# Shaping a nanobody against a Bacteroidales DUF3990 protein

The target, a DUF3990 domain-containing protein from Bacteroidales: MQKEWGDIGMTLYHGTNADFDRISLTIGQRHKDFGRGFYLTPDRKTSVRMAQKKARLFGGTPTLITYELDKAALTSDLKIKRFPKTATVEWLLFIDANRDRKYDLPIHDYDIIIGPIANDGVVLQLTNYREGIYSPEEAARLLQDRYLDQQYYFGTERALRFLHKTNVEIV

The starting nanobody (VHH): QLQLVESGGGLVQAGGSLRLSCTASGSTFTMGWFRQGPGKEREFVASIMVFDGDTYYVDSVKGRFTISRDNAKNTLYLQMNSLKSEDTAVYYCAAIGVGKGSSGLHWGKGTRVTVSS

A model of the two together, with the target as the first chain:
Amino acid sequence: MQKEWGDIGMTLYHGTNADFDRISLTIGQRHKDFGRGFYLTPDRKTSVRMAQKKARLFGGTPTLITYELDKAALTSDLKIKRFPKTATVEWLLFIDANRDRKYDLPIHDYDIIIGPIANDGVVLQLTNYREGIYSPEEAARLLQDRYLDQQYYFGTERALRFLHKTNVEIV
Amino acid sequence: QLQLVESGGGLVQAGGSLRLSCTASGSTFTMGWFRQGPGKEREFVASIMVFDGDTYYVDSVKGRFTISRDNAKNTLYLQMNSLKSEDTAVYYCAAIGVGKGSSGLHWGKGTRVTVSS
Repeated sequence: MQKEWGDIGMTLYHGTNADFDRISLTIGQRHKDFGRGFYLTPDRKTSVRMAQKKARLFGGTPTLITYELDKAALTSDLKIKRFPKTATVEWLLFIDANRDRKYDLPIHDYDIIIGPIANDGVVLQLTNYREGIYSPEEAARLLQDRYLDQQYYFGTERALRFLHKTNVEIV
Repeated sequence: QLQLVESGGGLVQAGGSLRLSCTASGSTFTMGWFRQGPGKEREFVASIMVFDGDTYYVDSVKGRFTISRDNAKNTLYLQMNSLKSEDTAVYYCAAIGVGKGSSGLHWGKGTRVTVSS
């Protein structure tokens, strides 16, 4: 029986400050929510804002790249992790471990991870957890009513084979 | 402070099996095994996520080693089958702890595995 993938977006966006022909999994930052990899979002407006922010901060041209995710990925042998759309204890601990600059412990080998994007409010609660002010359960409770944008993480070359660039535009 | 206590090491002939155990004194988010062979740097072997049981292995042990966890006993296991001389090492339990004073990466003292030919 198929998993319920009906709310997984097939059109995904990448907001950046320059176009590129080839996705590199080795260039990006190590200490992101789900680790080093390629990050897309189904929300076009969020990606446009990211493109504009990166261009303002780092130069270049605010660029939106559109990808289609091949549905075959959903029935493949890929290792896929899906978090709920809201902040949960599991998600908070997972992103905390991946964002930790002190450690180089590999905690996962997922091909694709789908889940919320940590915004400034989430990062504040992670800091409070690290400082011992809140338990992970308290941090999650404080965030459970908050709207969180969603992201798709692609961590491996075999996952990238399911992505197809369909458009590039200046935004 | 999170404590990790390993056991189960010993001498075994090539082709044989051993099971390592590691008991944690507190809550963990992920647990795993590293090993350090003679004259080598410590290397990752396997890990398991506590919440859902998902596992990750280094390629050299896939199909031979199985990591598992007993949640009730807060104990991590490494079942090692078809052992080879290159598996000879001190095996270290590692964990990312949860909570104040226990968060971050913690290490056990290690348990020695010697594989004779």

The site on the target includes a helical patch with E90, L93, F94 and A97, a loop running from Y103 to Y110, and the nearby lysines K79 and K81. Numbering is sequential along each chain and follows no antibody scheme.

All structures and outcomes here come from computational prediction, not measurement, and real binding may differ. Every change is made in the binder, and each mutant is compared with the baseline, the best design so far.

## 1. T30V/L105Q

Binder T30 grazes target I107, and binder L105 rests against target Y103. What happens when they become valine and glutamine?

Predicted binding is improved, and both changes enter the baseline. V30 meets target L105, while Q105 lies against target Y103 and D104 and hydrogen-bonds to the backbone of target D104 and L105. Either the nonpolar contact or the hydrogen bonds could account for the gain.

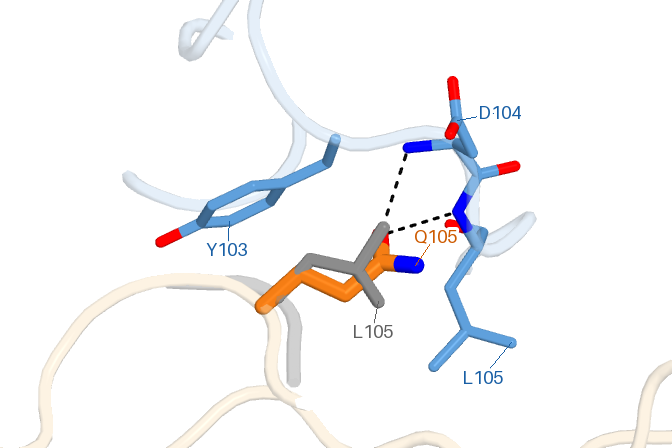
L105Q beside target Y103, D104 and L105, with the old side chain gray, the new one orange and target residues blue. Throughout, dashed lines are the polar contacts of just the one model drawn; the text goes by what most predictions agree on, which may be fewer bonds.

## 2. Q105L

Binder Q105 hydrogen-bonds to the target loop's backbone. What does restoring leucine do?

Predicted binding is essentially unchanged, and Q105 stays. The leucine touches target Y103 and L105 without those bonds. This suggests that T30V supplied the earlier gain, although V30 loses its contact with target L105 here, leaving the mechanism unclear.

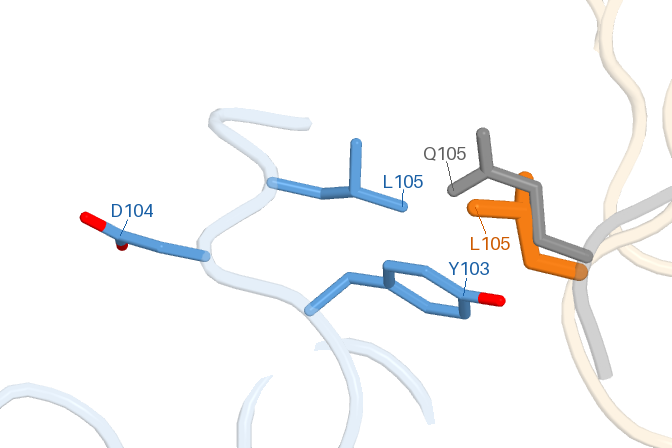
Q105L with target Y103, D104 and L105.

## 3. F51D/Q105E

Binder F51 covers target V89, E90 and L93, while Q105 holds the loop around target D104. How do acids fare at both positions?

The mutant underperforms severely in silico, with no reliable binding arrangement. Repulsion from target E90 and D104 is plausible, as is the cost of losing the ring, but the changes cannot be judged separately.

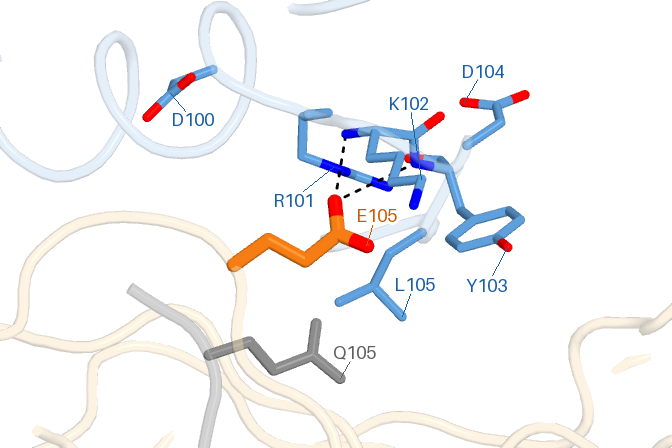
Q105E beside the target loop from D100 to L105.

## 4. A95D

Binder A95 only brushes target L105. What follows if it becomes aspartate?

The change is predicted to be strongly deleterious, and the binder cannot be placed with confidence. A charge may be poorly accommodated near that leucine, or may disturb the nanobody's own fold.

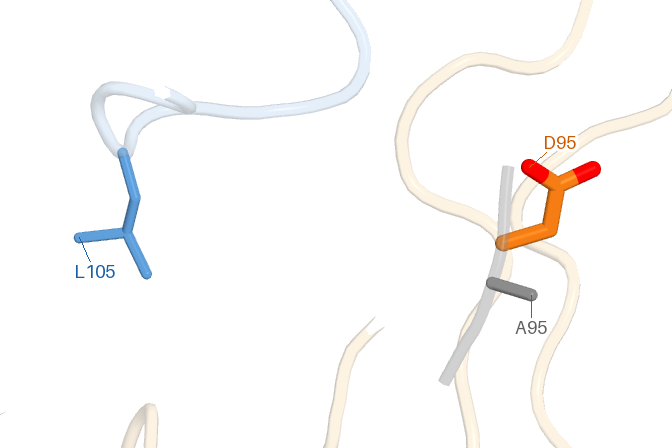
A95D near target L105.

## 5. I96Y

Binder I96 sits against target Y103 and L105. What difference does tyrosine make?

The change is predicted to be neutral and is not kept. Y96 contacts target A97, D100 and Y103 and hydrogen-bonds to D100. It gives up target L105, however, and binder Q105 loses its bond to that residue's backbone, so gains and losses may cancel.

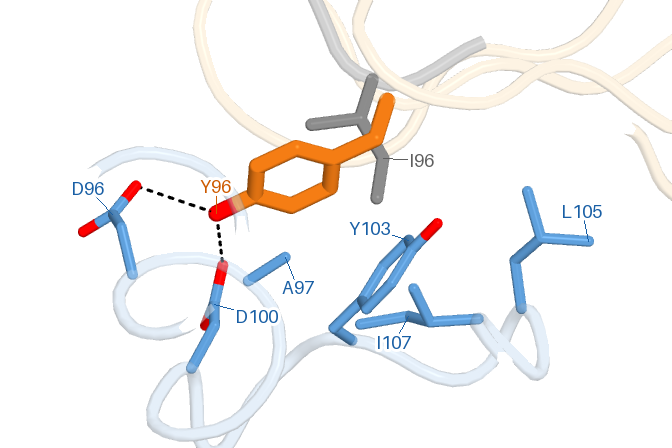
I96Y among target A97, D100, Y103 and L105.

## 6. D54N

Binder D54 leans on target Y110 and hydrogen-bonds to it. How does the corresponding amide compare?

It outperforms the baseline in silico and is carried forward. N54 stays against Y110 but now hydrogen-bonds to target K79 and D109. Asparagine both donates and accepts hydrogen bonds, which probably suits a spot between a lysine and an acid better than a negative charge does.

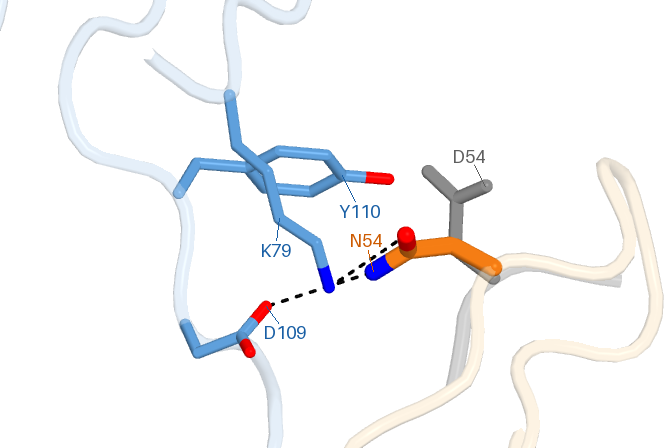
D54N with target K79, D109 and Y110.

## 7. M49I

Binder M49 presses against target F94. What is the effect of isoleucine, another nonpolar residue?

Predicted binding is reduced. I49 makes only glancing contact with target F94, I107, H108 and Y110. Being shorter and branched next to the backbone, it probably fills this space less well.

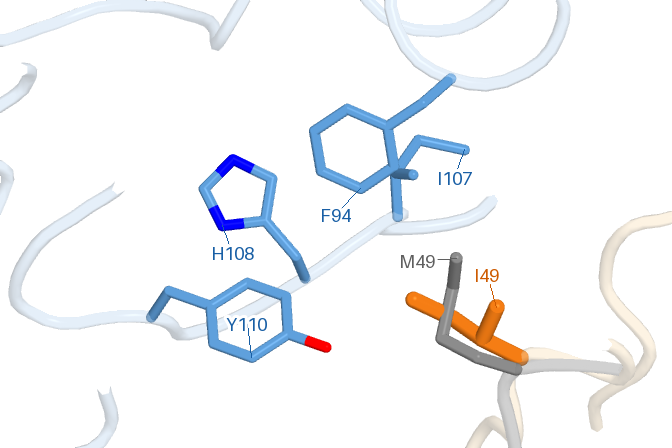
M49I facing target F94, I107, H108 and Y110.

## 8. M49K/K100R

Binder M49 contacts target F94, and binder K100 lies on target G132. What do lysine and arginine bring?

Together they are predicted to be deleterious. R100 adds a hydrogen bond to the G132 backbone and a salt bridge with target E138, but K49 loses F94. Placing a charge in that nonpolar space may outweigh the new bonds, though neither change is tested alone.

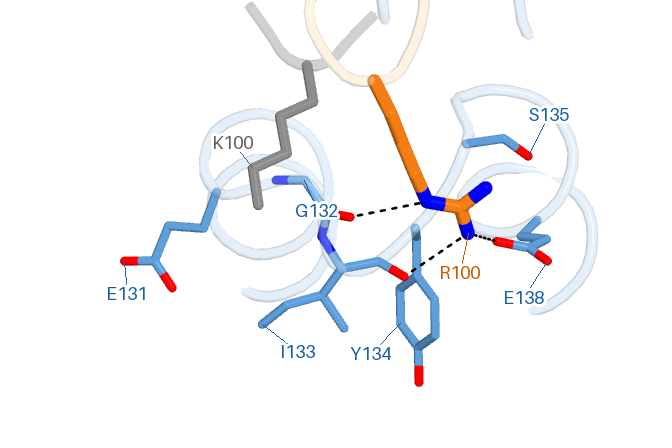
K100R near target G132 and E138.

## 9. F51Y

Binder F51 lies across target V89, E90 and L93. Does adding a hydroxyl matter?

Predicted binding is improved, and Y51 joins the baseline. The ring keeps E90 and L93 but leaves V89. Elsewhere, binder S47 gains a hydrogen bond to the target P106 backbone, and binder Y56 meets target H108. A small shift in seating may explain the gain, since no hydrogen bond from the hydroxyl to the target appears.

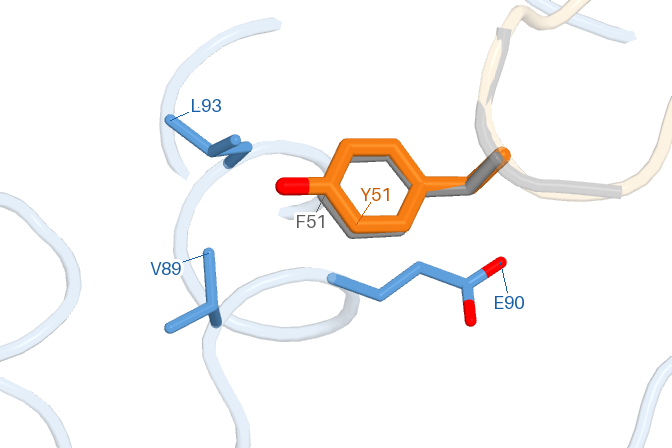
F51Y against target V89, E90 and L93.

## 10. Y51K

Binder Y51 touches target L93 and the acidic E90. How does a positively charged lysine do here?

Predicted binding is sharply reduced. K51 touches E90 without forming a salt bridge and loses L93. The position appears to need a ring's broad surface more than a complementary charge.

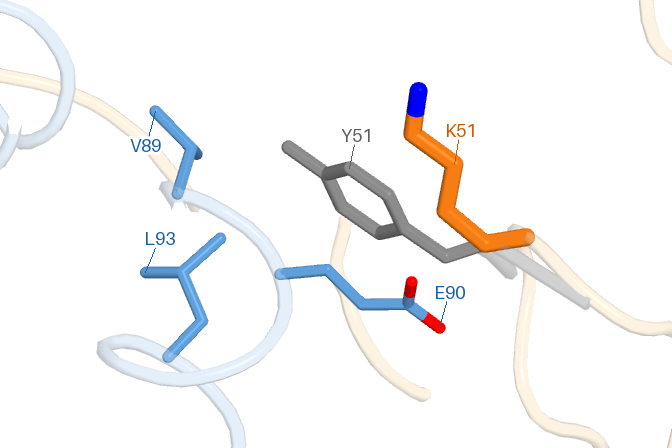
Y51K with target V89, E90 and L93.

## 11. Y51A/N54Y

Binder Y51 covers target E90 and L93, while N54 links target K79 and D109. What if the tyrosine sits at 54, with alanine at 51?

This mutant underperforms in silico. A51 has no stable contact with the target. Y54 lies against target K79, H108 and Y110 and bonds to D109, but binder D52 and T55 lose their hydrogen bonds to target Y110 and K79, respectively. Either change could be responsible.

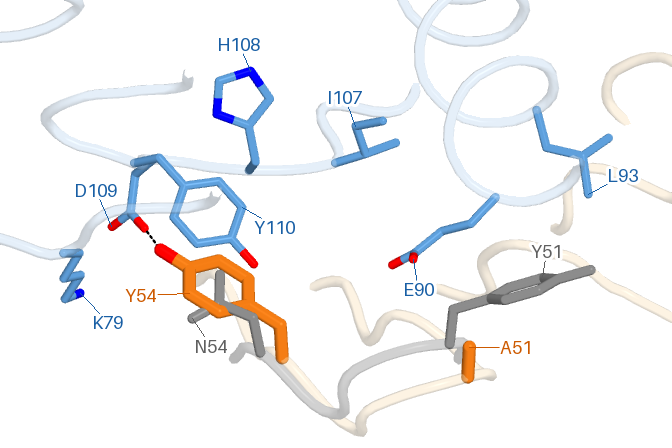
Y51A/N54Y with target K79, E90, L93 and I107 to Y110.

## 12. V30W/G104L

Binder V30 contacts target L105 and I107, and binder G104 skims target Y103. What comes of enlarging both?

Predicted binding is about the same, so the baseline stands. W30 keeps valine's partners and hydrogen-bonds to the I107 backbone, while L104 hardly reaches target K102. Binder F34, F44 and S47 lose some of their hold on the loop, possibly offsetting the new bond.

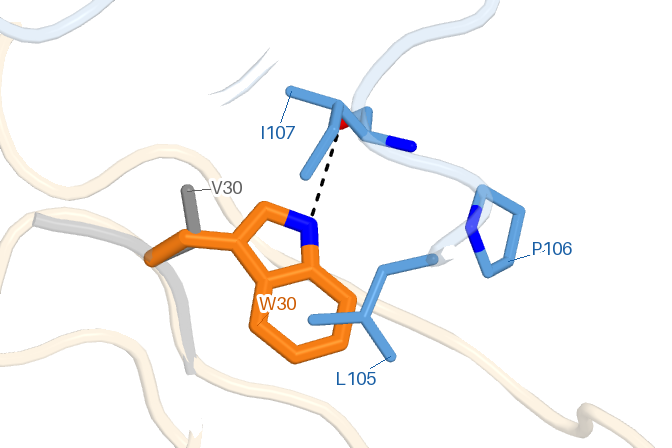
V30W beside target L105, P106 and I107.

## 13. M49F/D52E

Binder M49 now touches target F94 and I107. Binder D52 forms a salt bridge with target K81 and a hydrogen bond with Y110, close to target E90. How do larger residues of similar chemistry fare?

The pair is predicted to be highly deleterious, and no dependable complex emerges. A rigid ring may crowd position 49, or the longer acid may misalign its polar contacts.

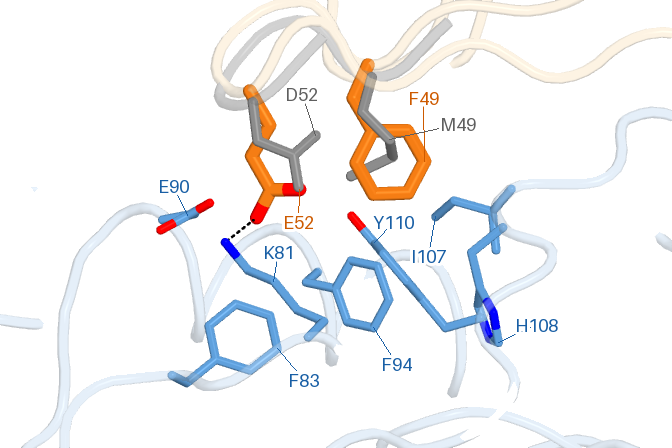
M49F/D52E among target K81, E90, F94, I107 and Y110.

## 14. Y51H/N54H

Binder Y51 rests on target E90 and L93, and N54 bonds to target K79 and D109. What does histidine do at both positions?

Predicted binding is reduced. H51 makes no lasting contact, suggesting that a smaller, more polar ring is a poor substitute. H54 touches target H108 and Y110 and bonds to D109, but neither it nor binder T55 bonds to K79.

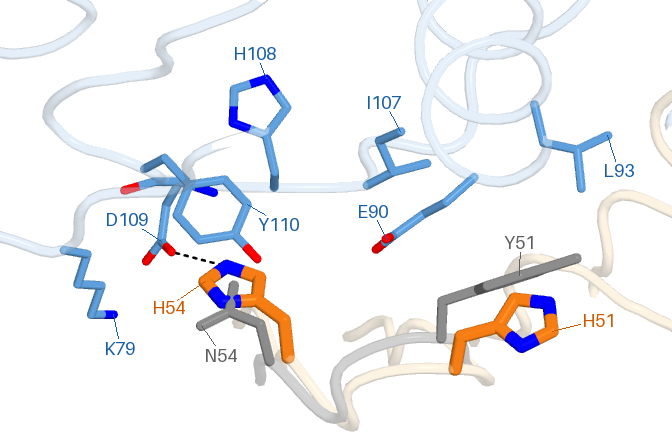
Y51H/N54H with target K79, E90, L93 and I107 to Y110.

## 15. M49F/Y51D

Binder M49 meets target F94 and I107, and Y51 meets target E90 and L93. What results from phenylalanine and aspartate?

The mutant underperforms by a wide margin in silico, and its placement is too uncertain to read contacts. M49F and aspartate at 51 have each appeared in another severe loss, so both are suspect, but neither is isolated.

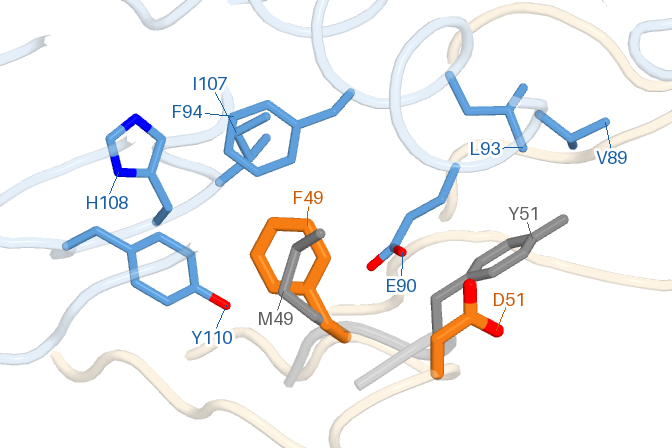
M49F/Y51D near target E90, L93, F94 and I107.

## 16. N54V/G104L

Binder N54 hydrogen-bonds to target K79 and D109, while G104 lies at the edge of target Y103. How do nonpolar replacements compare?

They are predicted to be deleterious. V54 still touches target Y110, but its side chain cannot hydrogen-bond, and L104 only grazes Y103. The lost bonds are the likelier cause, since G104L also appears in a neutral mutant.

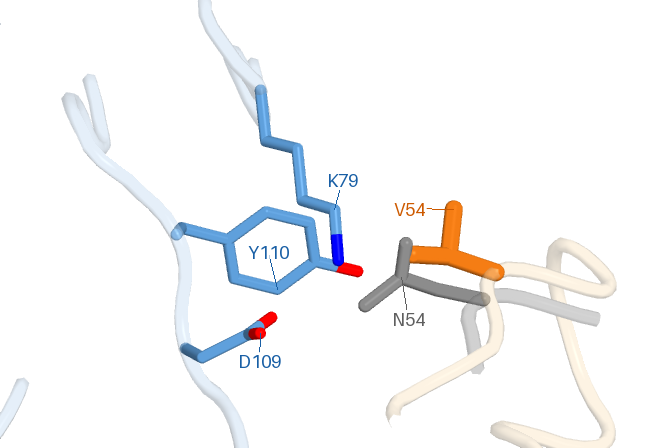
N54V with target K79, D109 and Y110.

## 17. N54H

Binder N54 bridges target K79 and D109 while resting on Y110. What does histidine do here on its own?

It underperforms the baseline in silico. H54 bonds to D109 and contacts target H108 and Y110, but K79 loses its bonds to binder positions 54 and 55. Tyrosine at 54 shows the same pattern, suggesting that a ring here unsettles the link to K79.

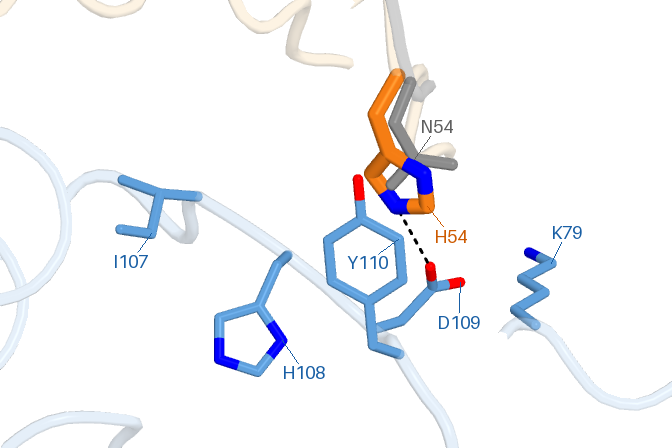
N54H beside target K79 and I107 to Y110.

## 18. M49L/S103R

Binder M49 lies against target F94 and I107, and binder S103 scarcely reaches target Y129. What happens with leucine and arginine?

Predicted binding is improved, and both changes are kept. L49 retains F94 and I107 and adds target Y110. R103 forms salt bridges with target D96 and D100, hydrogen-bonds to target Y103, and lies along target Y129 and R130, despite the latter's like charge. Closer nonpolar fit, new charge pairing or both could explain the gain.

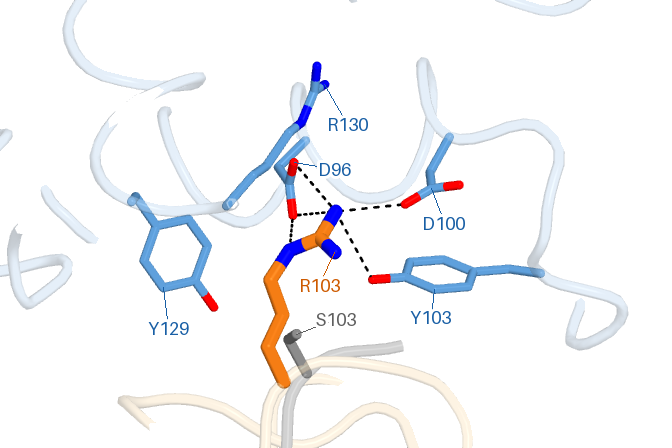
S103R among target D96, D100, Y103, Y129 and R130.

## The resulting design

The best design carries T30V/M49L/F51Y/D54N/S103R/L105Q and far outperforms the starting nanobody in silico, with a confidently predicted interface.

Its sequence: QLQLVESGGGLVQAGGSLRLSCTASGSTFVMGWFRQGPGKEREFVASILVYDGNTYYVDSVKGRFTISRDNAKNTLYLQMNSLKSEDTAVYYCAAIGVGKGSRGQHWGKGTRVTVSS

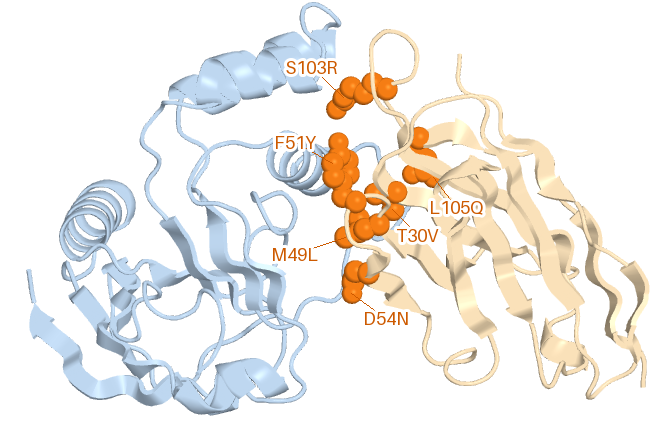
The whole final complex, with the target pale blue, the binder pale orange and side chains that differ from the start as orange spheres.

## What this target wants from a binder

The predictions favor nonpolar cover for target L93 and F94, supplied by binder F29, L49, Y51 and V98. Position 51 does best with a large aromatic ring, tyrosine ahead of phenylalanine, and position 49 with leucine or methionine. Binder V30, F34, F44, Y56 and I96 line the target loop, with some latitude at binder positions 30, 96 and 105.

Around this core, they favor well-matched polar groups: binder D52 against target K81, a small amide at 54 between target K79 and D109, and possibly arginine at 103 reaching target D96 and D100.

They argue against isoleucine at 49, lysine at 51, histidine at 54 and aspartate at 95. Combined changes also cast doubt on lysine or phenylalanine at 49, alanine, histidine or aspartate at 51, and tyrosine or valine at 54.